# Interface edits in a nanobody designed against an addiction module antitoxin

The target was an addiction module antitoxin from Hyphomicrobiales.

Target sequence: MVKISELEKYDAADVLETPEDRASYLSAALEDGNPVIIRKALQAVARSIGMKAVAEAAEVSRESLYRSLGEKGNPEFSTVLKVMKAMGIGLAAIPISAEQAPSEAA

Starting nanobody (numbered sequentially, not by an antibody scheme): EVQLVESGGGLVQPGRSLTLSCAASGFIFGVAAMGWYRQAPGKQRELVAAILTRKTKYADSVKGRFTISRDNAKNSIYLQMNSLRPEDTALYYCAAYDLLTRDFYWGQGTQVTVSS

In silico complex, binder last:
């Protein structure tokens, strides 16, 4: 039997305590672009707030929220937007190829 | 490909300070729990410090002397080691655990030797 790493004991939902932490975590997942990773990050953020509270604020049923963010969920984009707004998170577009916006042409 | 590259190790006298750095690439830095482990000769590798977002954890033997920090803009973590003791002598490893994929990554290690 081999000692398991202490890092594996972290659960993201347990440490996403502030709006800033939640937004940063979700931004990292969005930057990745993999839909599965993004859905898992949305679920973790929603769990950190409380699934009931998020569902109420997003005006969706708790059952629908659990299904949408669950392992086999494929939420419609409108649902993603409602959930993000309910969690206090805005969506913005950033150019992929540069951290800074491209400079204006001379 | 994932890379964790440690630097900053060396030989120092007891009571002095060192700062270790770890630069990460090849995974989503912002969704990883990051940490420093150490391994002295003949001993098991042990956690020294860990950080996820701003929440930190330390081994009892280093608490109050070591500080882990994270700079997401540079995809890096650091370990500030103060009041070093001979028993802190070890090979120090950067480690990352991706909380979404559950993949675990190790660096190559950087040697810290505390000796008169």
């Amino acid at each position: 039997m081999v000692k398991i790493s202490e890092l594996e004991k972290y659960d993201a939902a347990d440490v996403l305590e502030t709006p800033e932490d939640r937004a940063s975590y979700l931004s990292a997942a969005l930057e990745d672009g993999n839909p599965v990773i993004i859905r898992k990050a949305l679920q973790a953020v929603a769990r950190s707030i409380g699934m009931k509270a998020v569902a109420e604020a997003a005006e969706v049923s708790r059952e629908s929220l659990y299904r949408s963010l669950g392992e086999k969920g494929n939420p419609e984009f409108s649902t993603v937007l409602k959930v993000m707004k309910a969690m206090g998170i805005g969506l913005a577009a950033i150019p992929i190829s540069a951290e800074q916006a491209p400079s204006e042409a001379a | 490909e994932v890379q964790l590259v440690e630097s900053g190790g060396g030989l120092v006298q007891p009571g002095r300070s060192l700062t270790l750095s770890c630069a990460a690439s090849g995974f989503i830095f912002g969704v990883a729990a990051m940490g420093w482990y150490r391994q002295a000769p003949g001993k098991q590798r042990e956690l020294v410090a860990a950080i996820l977002t701003r929440k930190t954890k330390y081994a009892d033997s280093v608490k109050g002397r070591f500080t882990i920090s994270r700079d997401n803009a540079k995809n890096s973590i650091y370990l500030q080691m103060n009041s070093l003791r001979p028993e802190d002598t070890a090979l120090y490893y950067c480690a990352a655990y991706d909380l979404l994929t559950r993949d675990f990554y190790w660096g190559q290690g950087t040697q810290v030797t505390v000796s008169s």

All structures and effects described here were computed, and none was confirmed by experiment.

(1) The CDR2 mutant L52A was compared with the starting design, and its predicted binding was better. Leucine had rested against target Y10 and V15, and the smaller alanine still reached both. Elsewhere, the backbones of binder V31 and K55 gained hydrogen bonds to target Y25 and Y10, respectively. Removing bulk may have let the neighboring loops settle closer to the target while preserving a nonpolar contact. L52A was carried forward, and this mutant became the baseline, the best design so far.

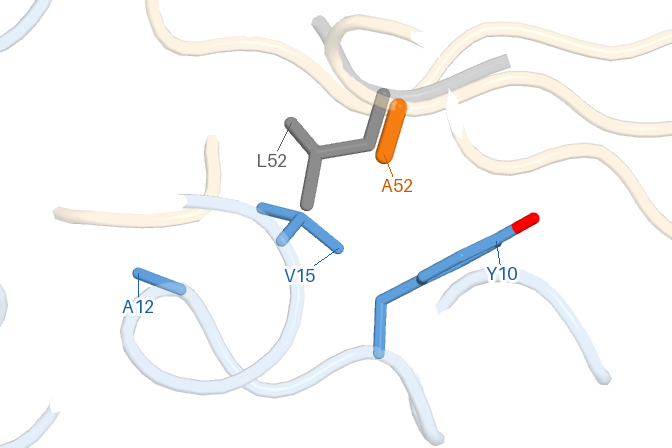
L52A beside target Y10, A12 and V15, with the old side chain in gray, the new one in orange and target residues in blue. Here and below, any dashes link polar atoms that lie close in one sampled model; some don't hold up in repeat predictions, and the text doesn't count them.

(2) Modeling suggested that, with L99F in CDR3, the binder lost much of its affinity for the target. Phenylalanine kept the leucine's contacts with target Y10 and A12 and added D11 and V15. However, the adjacent binder residue L100 came away from target Y25 and A41, and binder V31 lost its backbone hydrogen bond to Y25. The rigid ring probably made room for itself at the expense of its neighbors. L99 was retained.

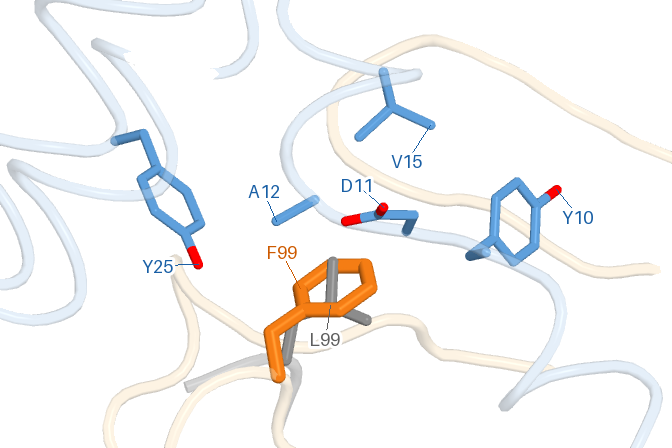
L99F with target Y10, D11, A12, V15 and Y25.

(3) Once Y97W/F104N was introduced, the predicted interaction weakened sharply. In the baseline, both CDR3 rings lay against target L7 and E8. The mutant could not be placed reliably on the target, so its contacts were unknown. Tryptophan may have crowded the site, or the small, polar asparagine may have left target L7 poorly covered. The effects could not be separated, and neither edit was kept.

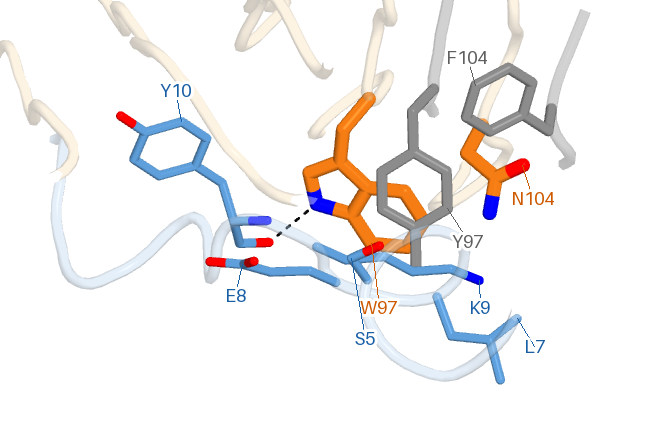
Y97W/F104N with target S5, L7, E8, K9 and Y10.

(4) Relative to the baseline, A95W/Y97G/L99W/L100V greatly lowered predicted affinity. Before the edits, binder A95 had grazed target L7, Y97 had covered target L7 and E8, and L99 had met target Y10 and A12. Binder L100 had sat among target Y25, I37, K40 and A41, with a backbone hydrogen bond to K40. No dependable binding arrangement emerged for the mutant. Adding two large rings while removing another and shortening a leucine plausibly spoiled the shape of CDR3, and the set was discarded.

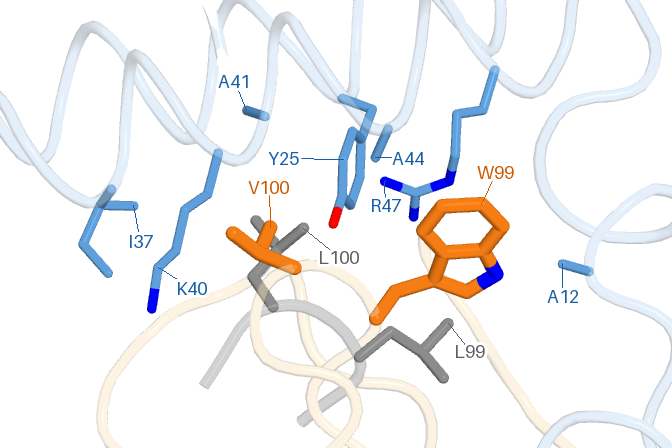
The L99W and L100V edits with target residues including A12, Y25, I37, K40 and A41.

(5) With A96S/Y97F in CDR3, the target was expected to be held about as tightly as before. Serine, like alanine, only brushed target L7, and phenylalanine preserved the tyrosine's contacts with target L7 and E8. Binder R102 gained a hydrogen bond to the backbone of target E8, while binder K55 lost its backbone bond to target Y10. The tyrosine hydroxyl therefore seemed dispensable, consistent with a mainly nonpolar role for position 97. The baseline was unchanged.

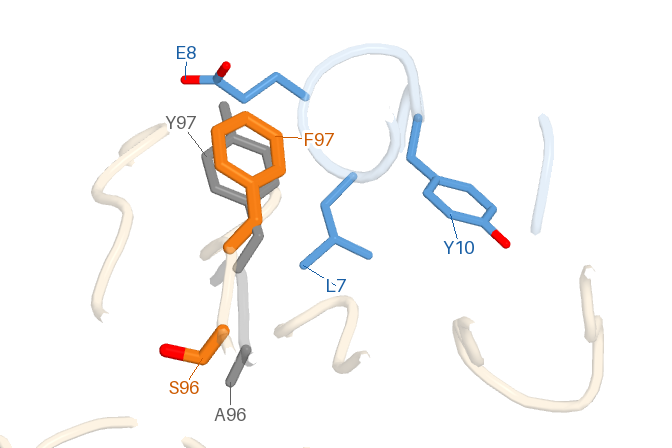
A96S/Y97F with target L7, E8 and Y10.

(6) In the predictions, I51L/A96R/Y97D/L100H appeared to compromise binding severely. Binder I51 and A96 had made only marginal contact with target Y10 and L7, respectively, whereas Y97 and L100 had covered the nonpolar surfaces around target L7 and I37. The modeled complex was too uncertain to show new contacts. Placing charged or polar groups against those surfaces would carry a cost in shedding water, which offered one explanation, although no single edit could be blamed. None was retained.

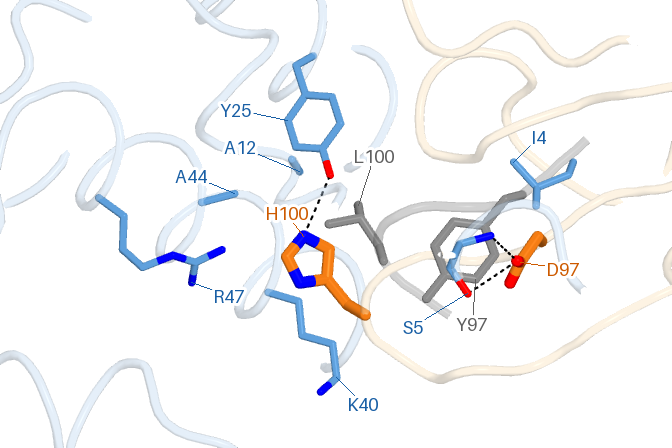
The Y97D and L100H edits with target residues including I4, S5, A12, Y25 and K40.

(7) The A52G/T53L/R54S/F104L mutant was assessed against the baseline, and its computed binding was far worse. In CDR2, A52 had contacted target Y10 and V15, T53 had touched V15 and hydrogen-bonded to its backbone, and R54 had formed a salt bridge with target D21. Binder F104 had adjoined target L7 and E8. The mutant had no well-defined position on the target, leaving the cause unresolved. Three consecutive edits, one to flexible glycine, may have unsettled CDR2. The baseline stood.

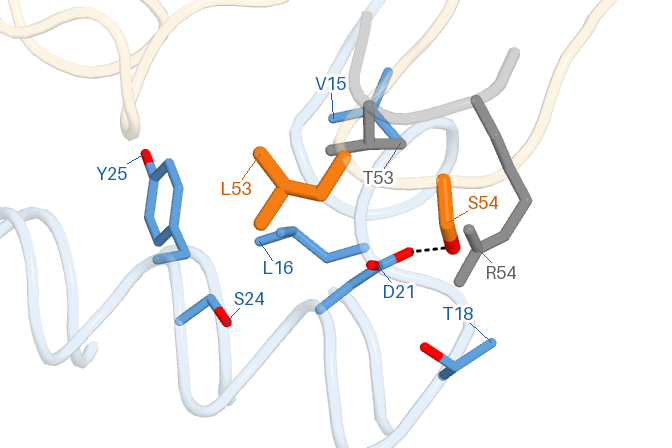
The T53L and R54S edits with target V15, L16, T18, D21, S24 and Y25.

(8) Modeling indicated that L100M in CDR3 cost the binder affinity. Methionine stayed in contact with target Y25 and I37 but exchanged K40 and A41 for A28 and A29, and the backbone hydrogen bond to K40 disappeared. Binder V31 lost its backbone bond to target Y25, while framework Y37 gained a hydrogen bond to the backbone of target I4. Both side chains are hydrophobic, so the difference probably lay in shape, with branched leucine fitting these helices better than the longer, more flexible methionine. L100 was kept.

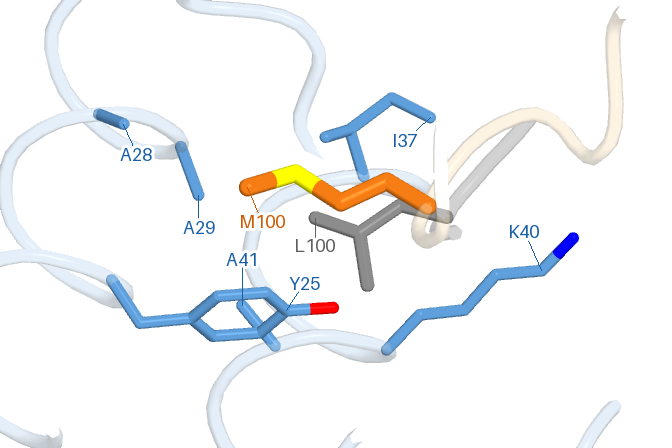
L100M with target Y25, A28, A29, I37, K40 and A41.

(9) After I28L/K57P was introduced, the modeled interaction became much weaker. Binder I28 in CDR1 had leaned on target A28 and D32, and K57 in CDR2 had formed a salt bridge with target E6. No trustworthy complex was obtained. Proline removes the positive charge and restricts the backbone, making it the more drastic edit chemically, but its effect was not isolated from that of I28L. Both edits were dropped.

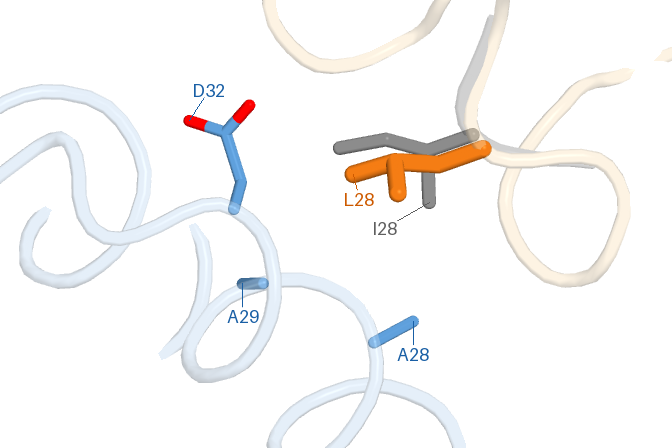
The I28L edit, overlaid on the earlier design's pose, with target A28, A29 and D32.

(10) Compared with the baseline, G35S in CDR1 lowered computed affinity. Glycine and serine each made only glancing contact with target L7, and the only contact lost was the backbone hydrogen bond from binder K55 to target Y10. That bond had also disappeared in mutant 5 without a net penalty, so the contacts did not explain the result. There may have been little room for a side chain here, and G35 remained.

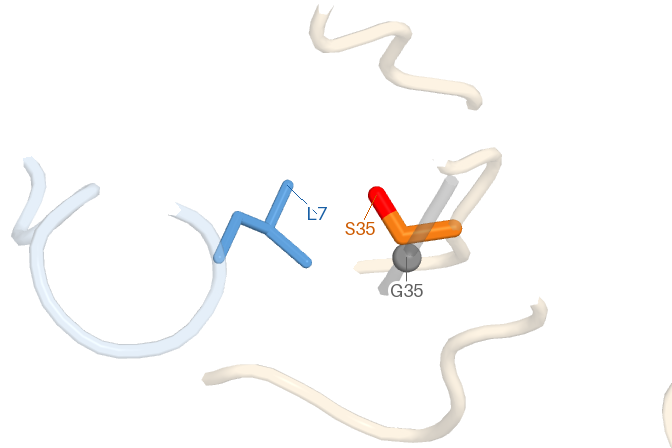
G35S with target L7.

(11) With A52S/F104Y in place, the target was predicted to be held far more weakly. Each edit added a hydroxyl to a nonpolar side chain, at binder A52 beside target Y10 and V15, and at binder F104 beside target L7 and E8. The mutant's placement was too doubtful to interpret. Burying a hydroxyl without a hydrogen-bond partner is costly, and this could have occurred at either site. Neither edit was adopted.

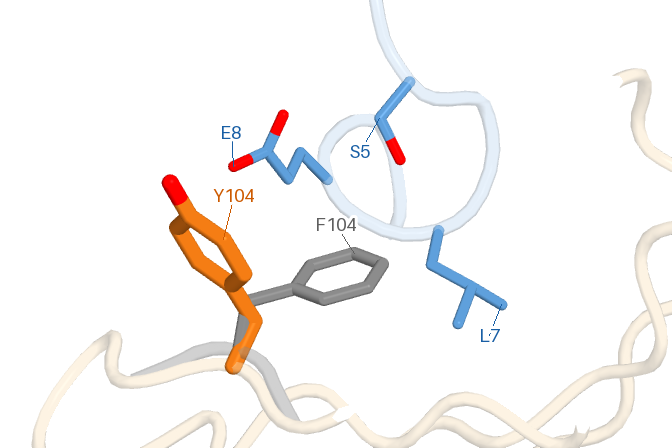
The F104Y edit, overlaid on the earlier design's pose, with target S5, L7 and E8.

(12) According to the calculations, I51L/L100M appeared to impair binding. Binder position 51 remained at the fringe of target Y10. M100 contacted target Y25, I37 and A41, but lacked the leucine's packing and backbone hydrogen bond with K40, and binder V31 again lost its bond to target Y25. The resemblance to mutant 8 suggested that methionine was sufficient to explain the decline and that I51L did not rescue it. The baseline was retained.

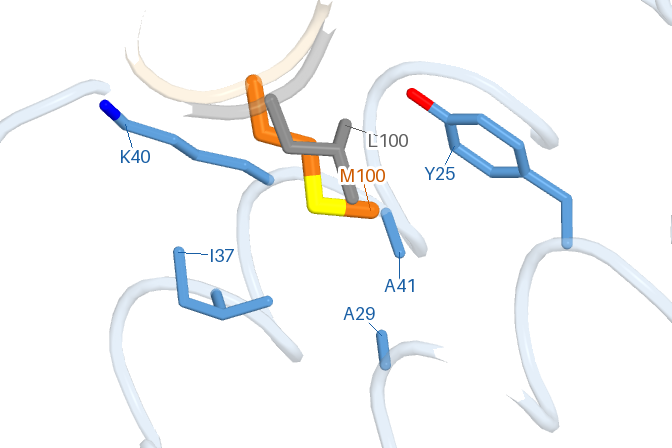
The L100M edit with target Y25, A29, I37, K40 and A41.

(13) The T53F/F104L mutant was set against the baseline, and its predicted binding was far better. Threonine had reached only target V15. Phenylalanine gave up the hydrogen bond to that residue's backbone but spread across target V15, L16, D21 and Y25, while binder L104 maintained contact with target L7 and E8. Binder R54 and L100 gained contacts with target T18 and A28, respectively, and the backbone of binder L99 formed a hydrogen bond to target Y25. The backbone bonds acquired in mutant 1 were lost, as was the contact between binder I28 and target D32. The ring's coverage of a largely nonpolar patch between a target loop and helix was the likeliest source of the gain, although neither edit was tested alone. Both entered the new baseline.

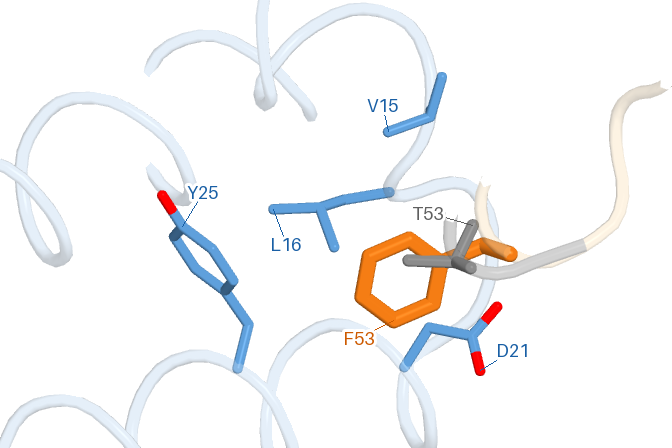
The T53F edit with target V15, L16, D21 and Y25.

(14) Modeling suggested that V31Y/A52Y/F53N/A95L caused a large loss of affinity. Binder V31 had touched target Y25, A52 had fitted against target Y10 and V15, and A95 had lain at the edge of target L7. All three were enlarged, while the ring spanning target V15, L16, D21 and Y25 gave way to a small amide. The mutant did not settle into a credible complex. Crowding and loss of hydrophobic cover were both plausible causes, and the edits were set aside.

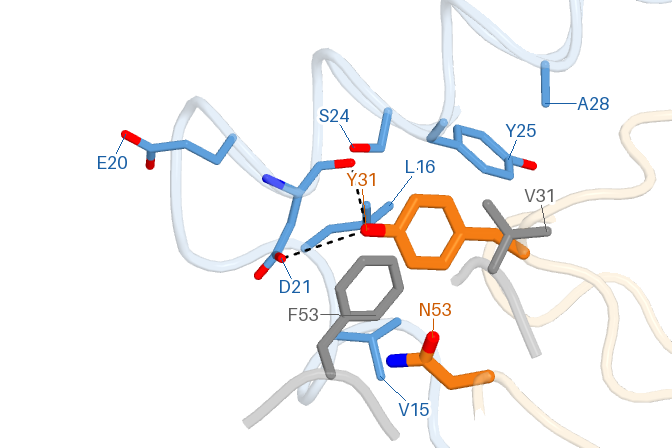
The V31Y and F53N edits with target residues including V15, L16, D21, Y25 and A28.

(15) Once I28T/G30H/Y97L/L104F was introduced, the predicted interaction strengthened. In CDR1, T28 made less contact with target A28 than isoleucine had, and H30 skimmed target S24 and A28, where glycine had made no consistent contact. In CDR3, L97 and the restored F104 continued to cover target L7 and E8. Binder R102 gained hydrogen bonds to the backbones of target E8 and Y10, while framework Y37 lost its bond to the backbone of target E6. Repacking around L7 may have helped the arginine reach the target's main chain, but the gain could not be assigned to one edit. All four were carried into the baseline.

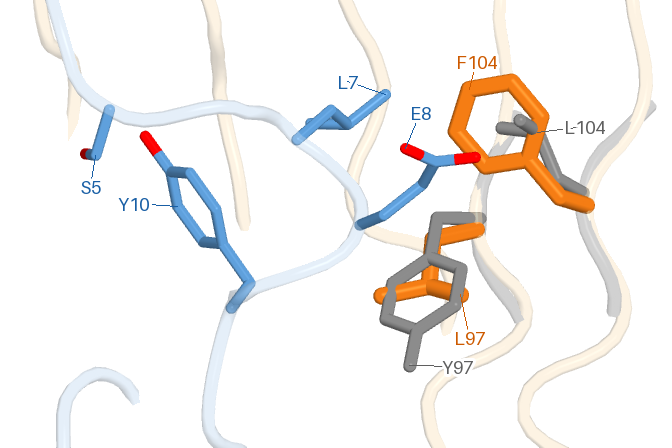
The Y97L and L104F edits with target S5, L7, E8 and Y10.

(16) Against this baseline, F53L/R54G/L97Y/R102E steeply reduced predicted affinity. Binder L53 kept target V15, L16 and D21 but fell short of Y25, G54 gave up target T18 and the D21 salt bridge, and Y97 still met target L7 and E8. Binder E102, whose carboxylate cannot donate hydrogen bonds as arginine does, lost the bonds to the target backbone and paired with target K40 instead. Binder K55 also lost a hydrogen bond to the backbone of target D14, and L99 no longer lay against target Y25. Poorer coverage of Y25 and the missing backbone bonds may have outweighed the new salt bridge. The set was not kept.

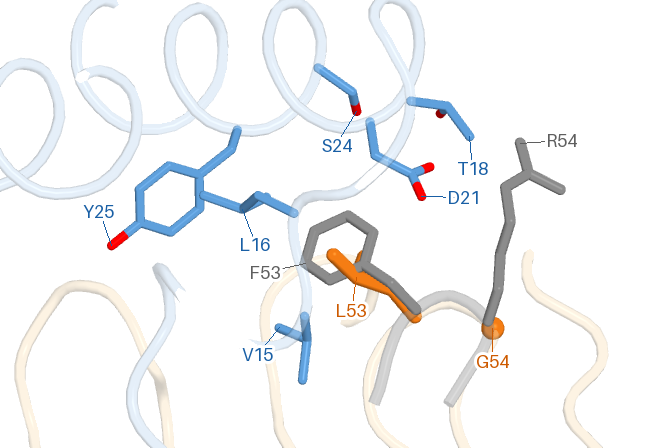
The F53L and R54G edits with target V15, L16, T18, D21, S24 and Y25.

(17) With Y58M in CDR2, the target was expected to be held about equally tightly. Tyrosine had only grazed target I4, and methionine made no lasting contact. Binder L97 picked up a contact with target Y10, without evident benefit. Position 58 seemed peripheral to the interface, and the baseline kept its tyrosine.

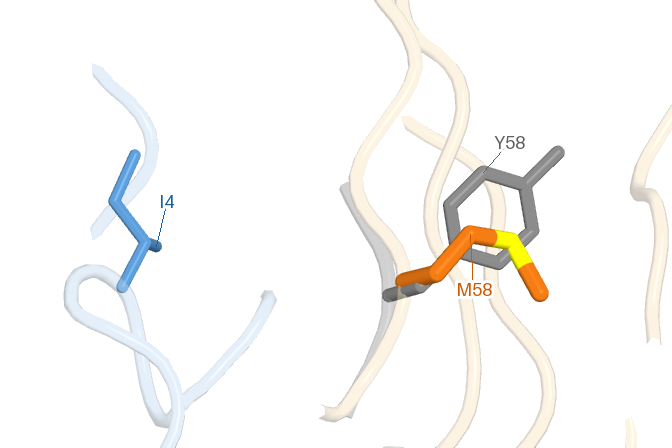
Y58M with target I4.

(18) In the modeling, A52G/F53L/R54S/R102K appeared to undermine binding heavily. Binder G52 left target Y10 and scarcely reached V15, and L53 retained only target D21. S54 lay loosely near target E17 and D21, with no salt bridge. K102 preserved the positive charge but not the hydrogen bonds to the backbones of target E8 and Y10. Binder A33 and L99 also withdrew from target Y10, and K55 lost its bond to target D14. New contacts from binder V31, D60 and L97 to target A28, M1 and Y10, respectively, did not compensate. The pattern suggested that CDR2 had slipped from its site, and the baseline was unchanged.

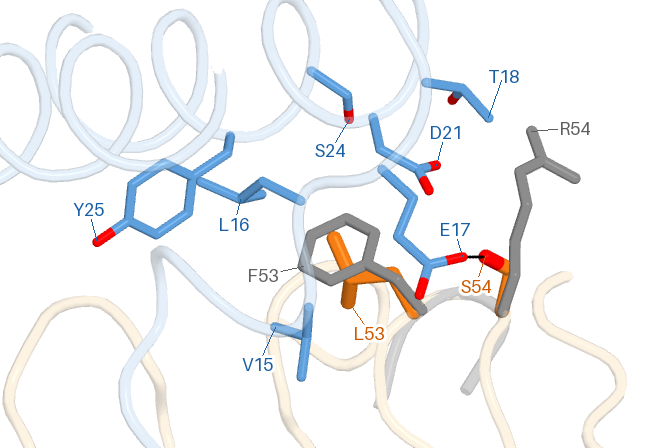
The F53L and R54S edits with target residues including V15, E17, T18, D21 and Y25.

(19) The CDR2 mutant R54G was compared with the baseline, and its predicted binding was roughly equivalent. Arginine had contacted target T18 and formed a salt bridge with D21, whereas glycine made no stable contact. The bridge apparently contributed little, as is common for charge pairs exposed to water. This implied that the large decline in mutant 16 depended on its other edits, alone or in combination. R54G was not adopted.

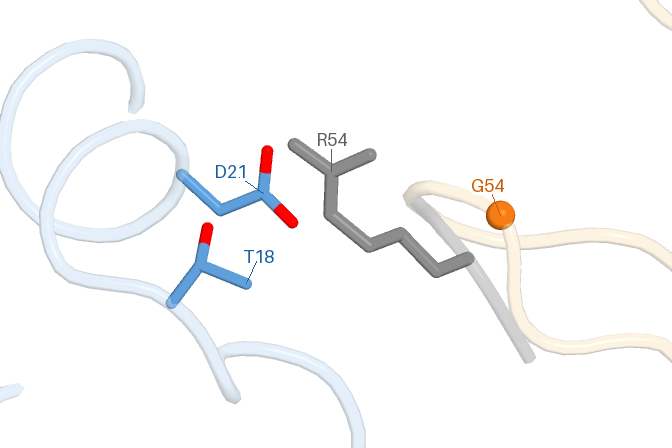
R54G with target T18 and D21.

The best design overall was mutant 15, which differed from the start by I28T/G30H/L52A/T53F/Y97L. Its interface was modeled with confidence, and its predicted binding was far better than that of the starting nanobody.

Final sequence: EVQLVESGGGLVQPGRSLTLSCAASGFTFHVAAMGWYRQAPGKQRELVAAIAFRKTKYADSVKGRFTISRDNAKNSIYLQMNSLRPEDTALYYCAALDLLTRDFYWGQGTQVTVSS

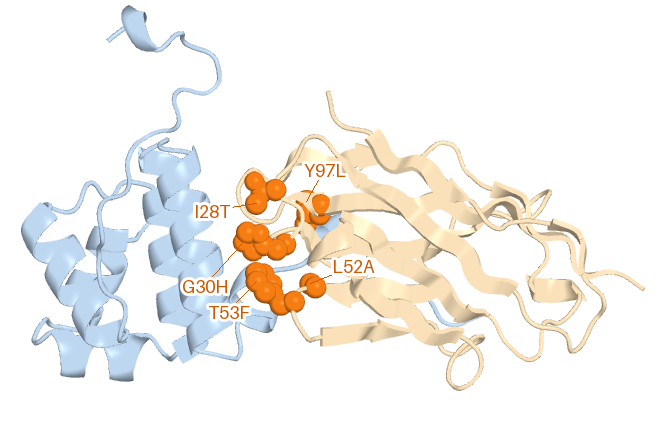
The final complex, with the target in pale blue, the binder in pale orange and the side chains that differ from the start as orange spheres.

Taken together, the predictions favored closely fitted nonpolar side chains over target L7, Y10, V15, Y25 and I37. In CDR2, this meant a small alanine at position 52, against target Y10 and V15, next to a phenylalanine at 53 that reached from V15 to Y25. In CDR3, leucine was preferred to phenylalanine at 99 and to methionine at 100. Binder positions 97 and 104 covered target L7 and E8 and allowed some latitude, with leucine or phenylalanine accommodated at either and tyrosine also at 97. The best design paired L97 with F104. Binder V31, A33 and A50 and framework Y37 and L47 completed the packing, while K55 and R102 hydrogen-bonded to the target backbone.

The predictions were largely indifferent to the edits R54G and Y58M, and they disfavored leucine at binder position 52 and serine at 35. They also argued against glycine, serine or tyrosine at 52, smaller replacements for F53, proline at 57, replacement of R102, and very bulky or strongly polar residues facing target L7, although these cautions rested on combined edits. An added contact or salt bridge was a poor guide by itself, and the favored designs extended their hydrophobic fit or backbone bonding while keeping the central packing intact.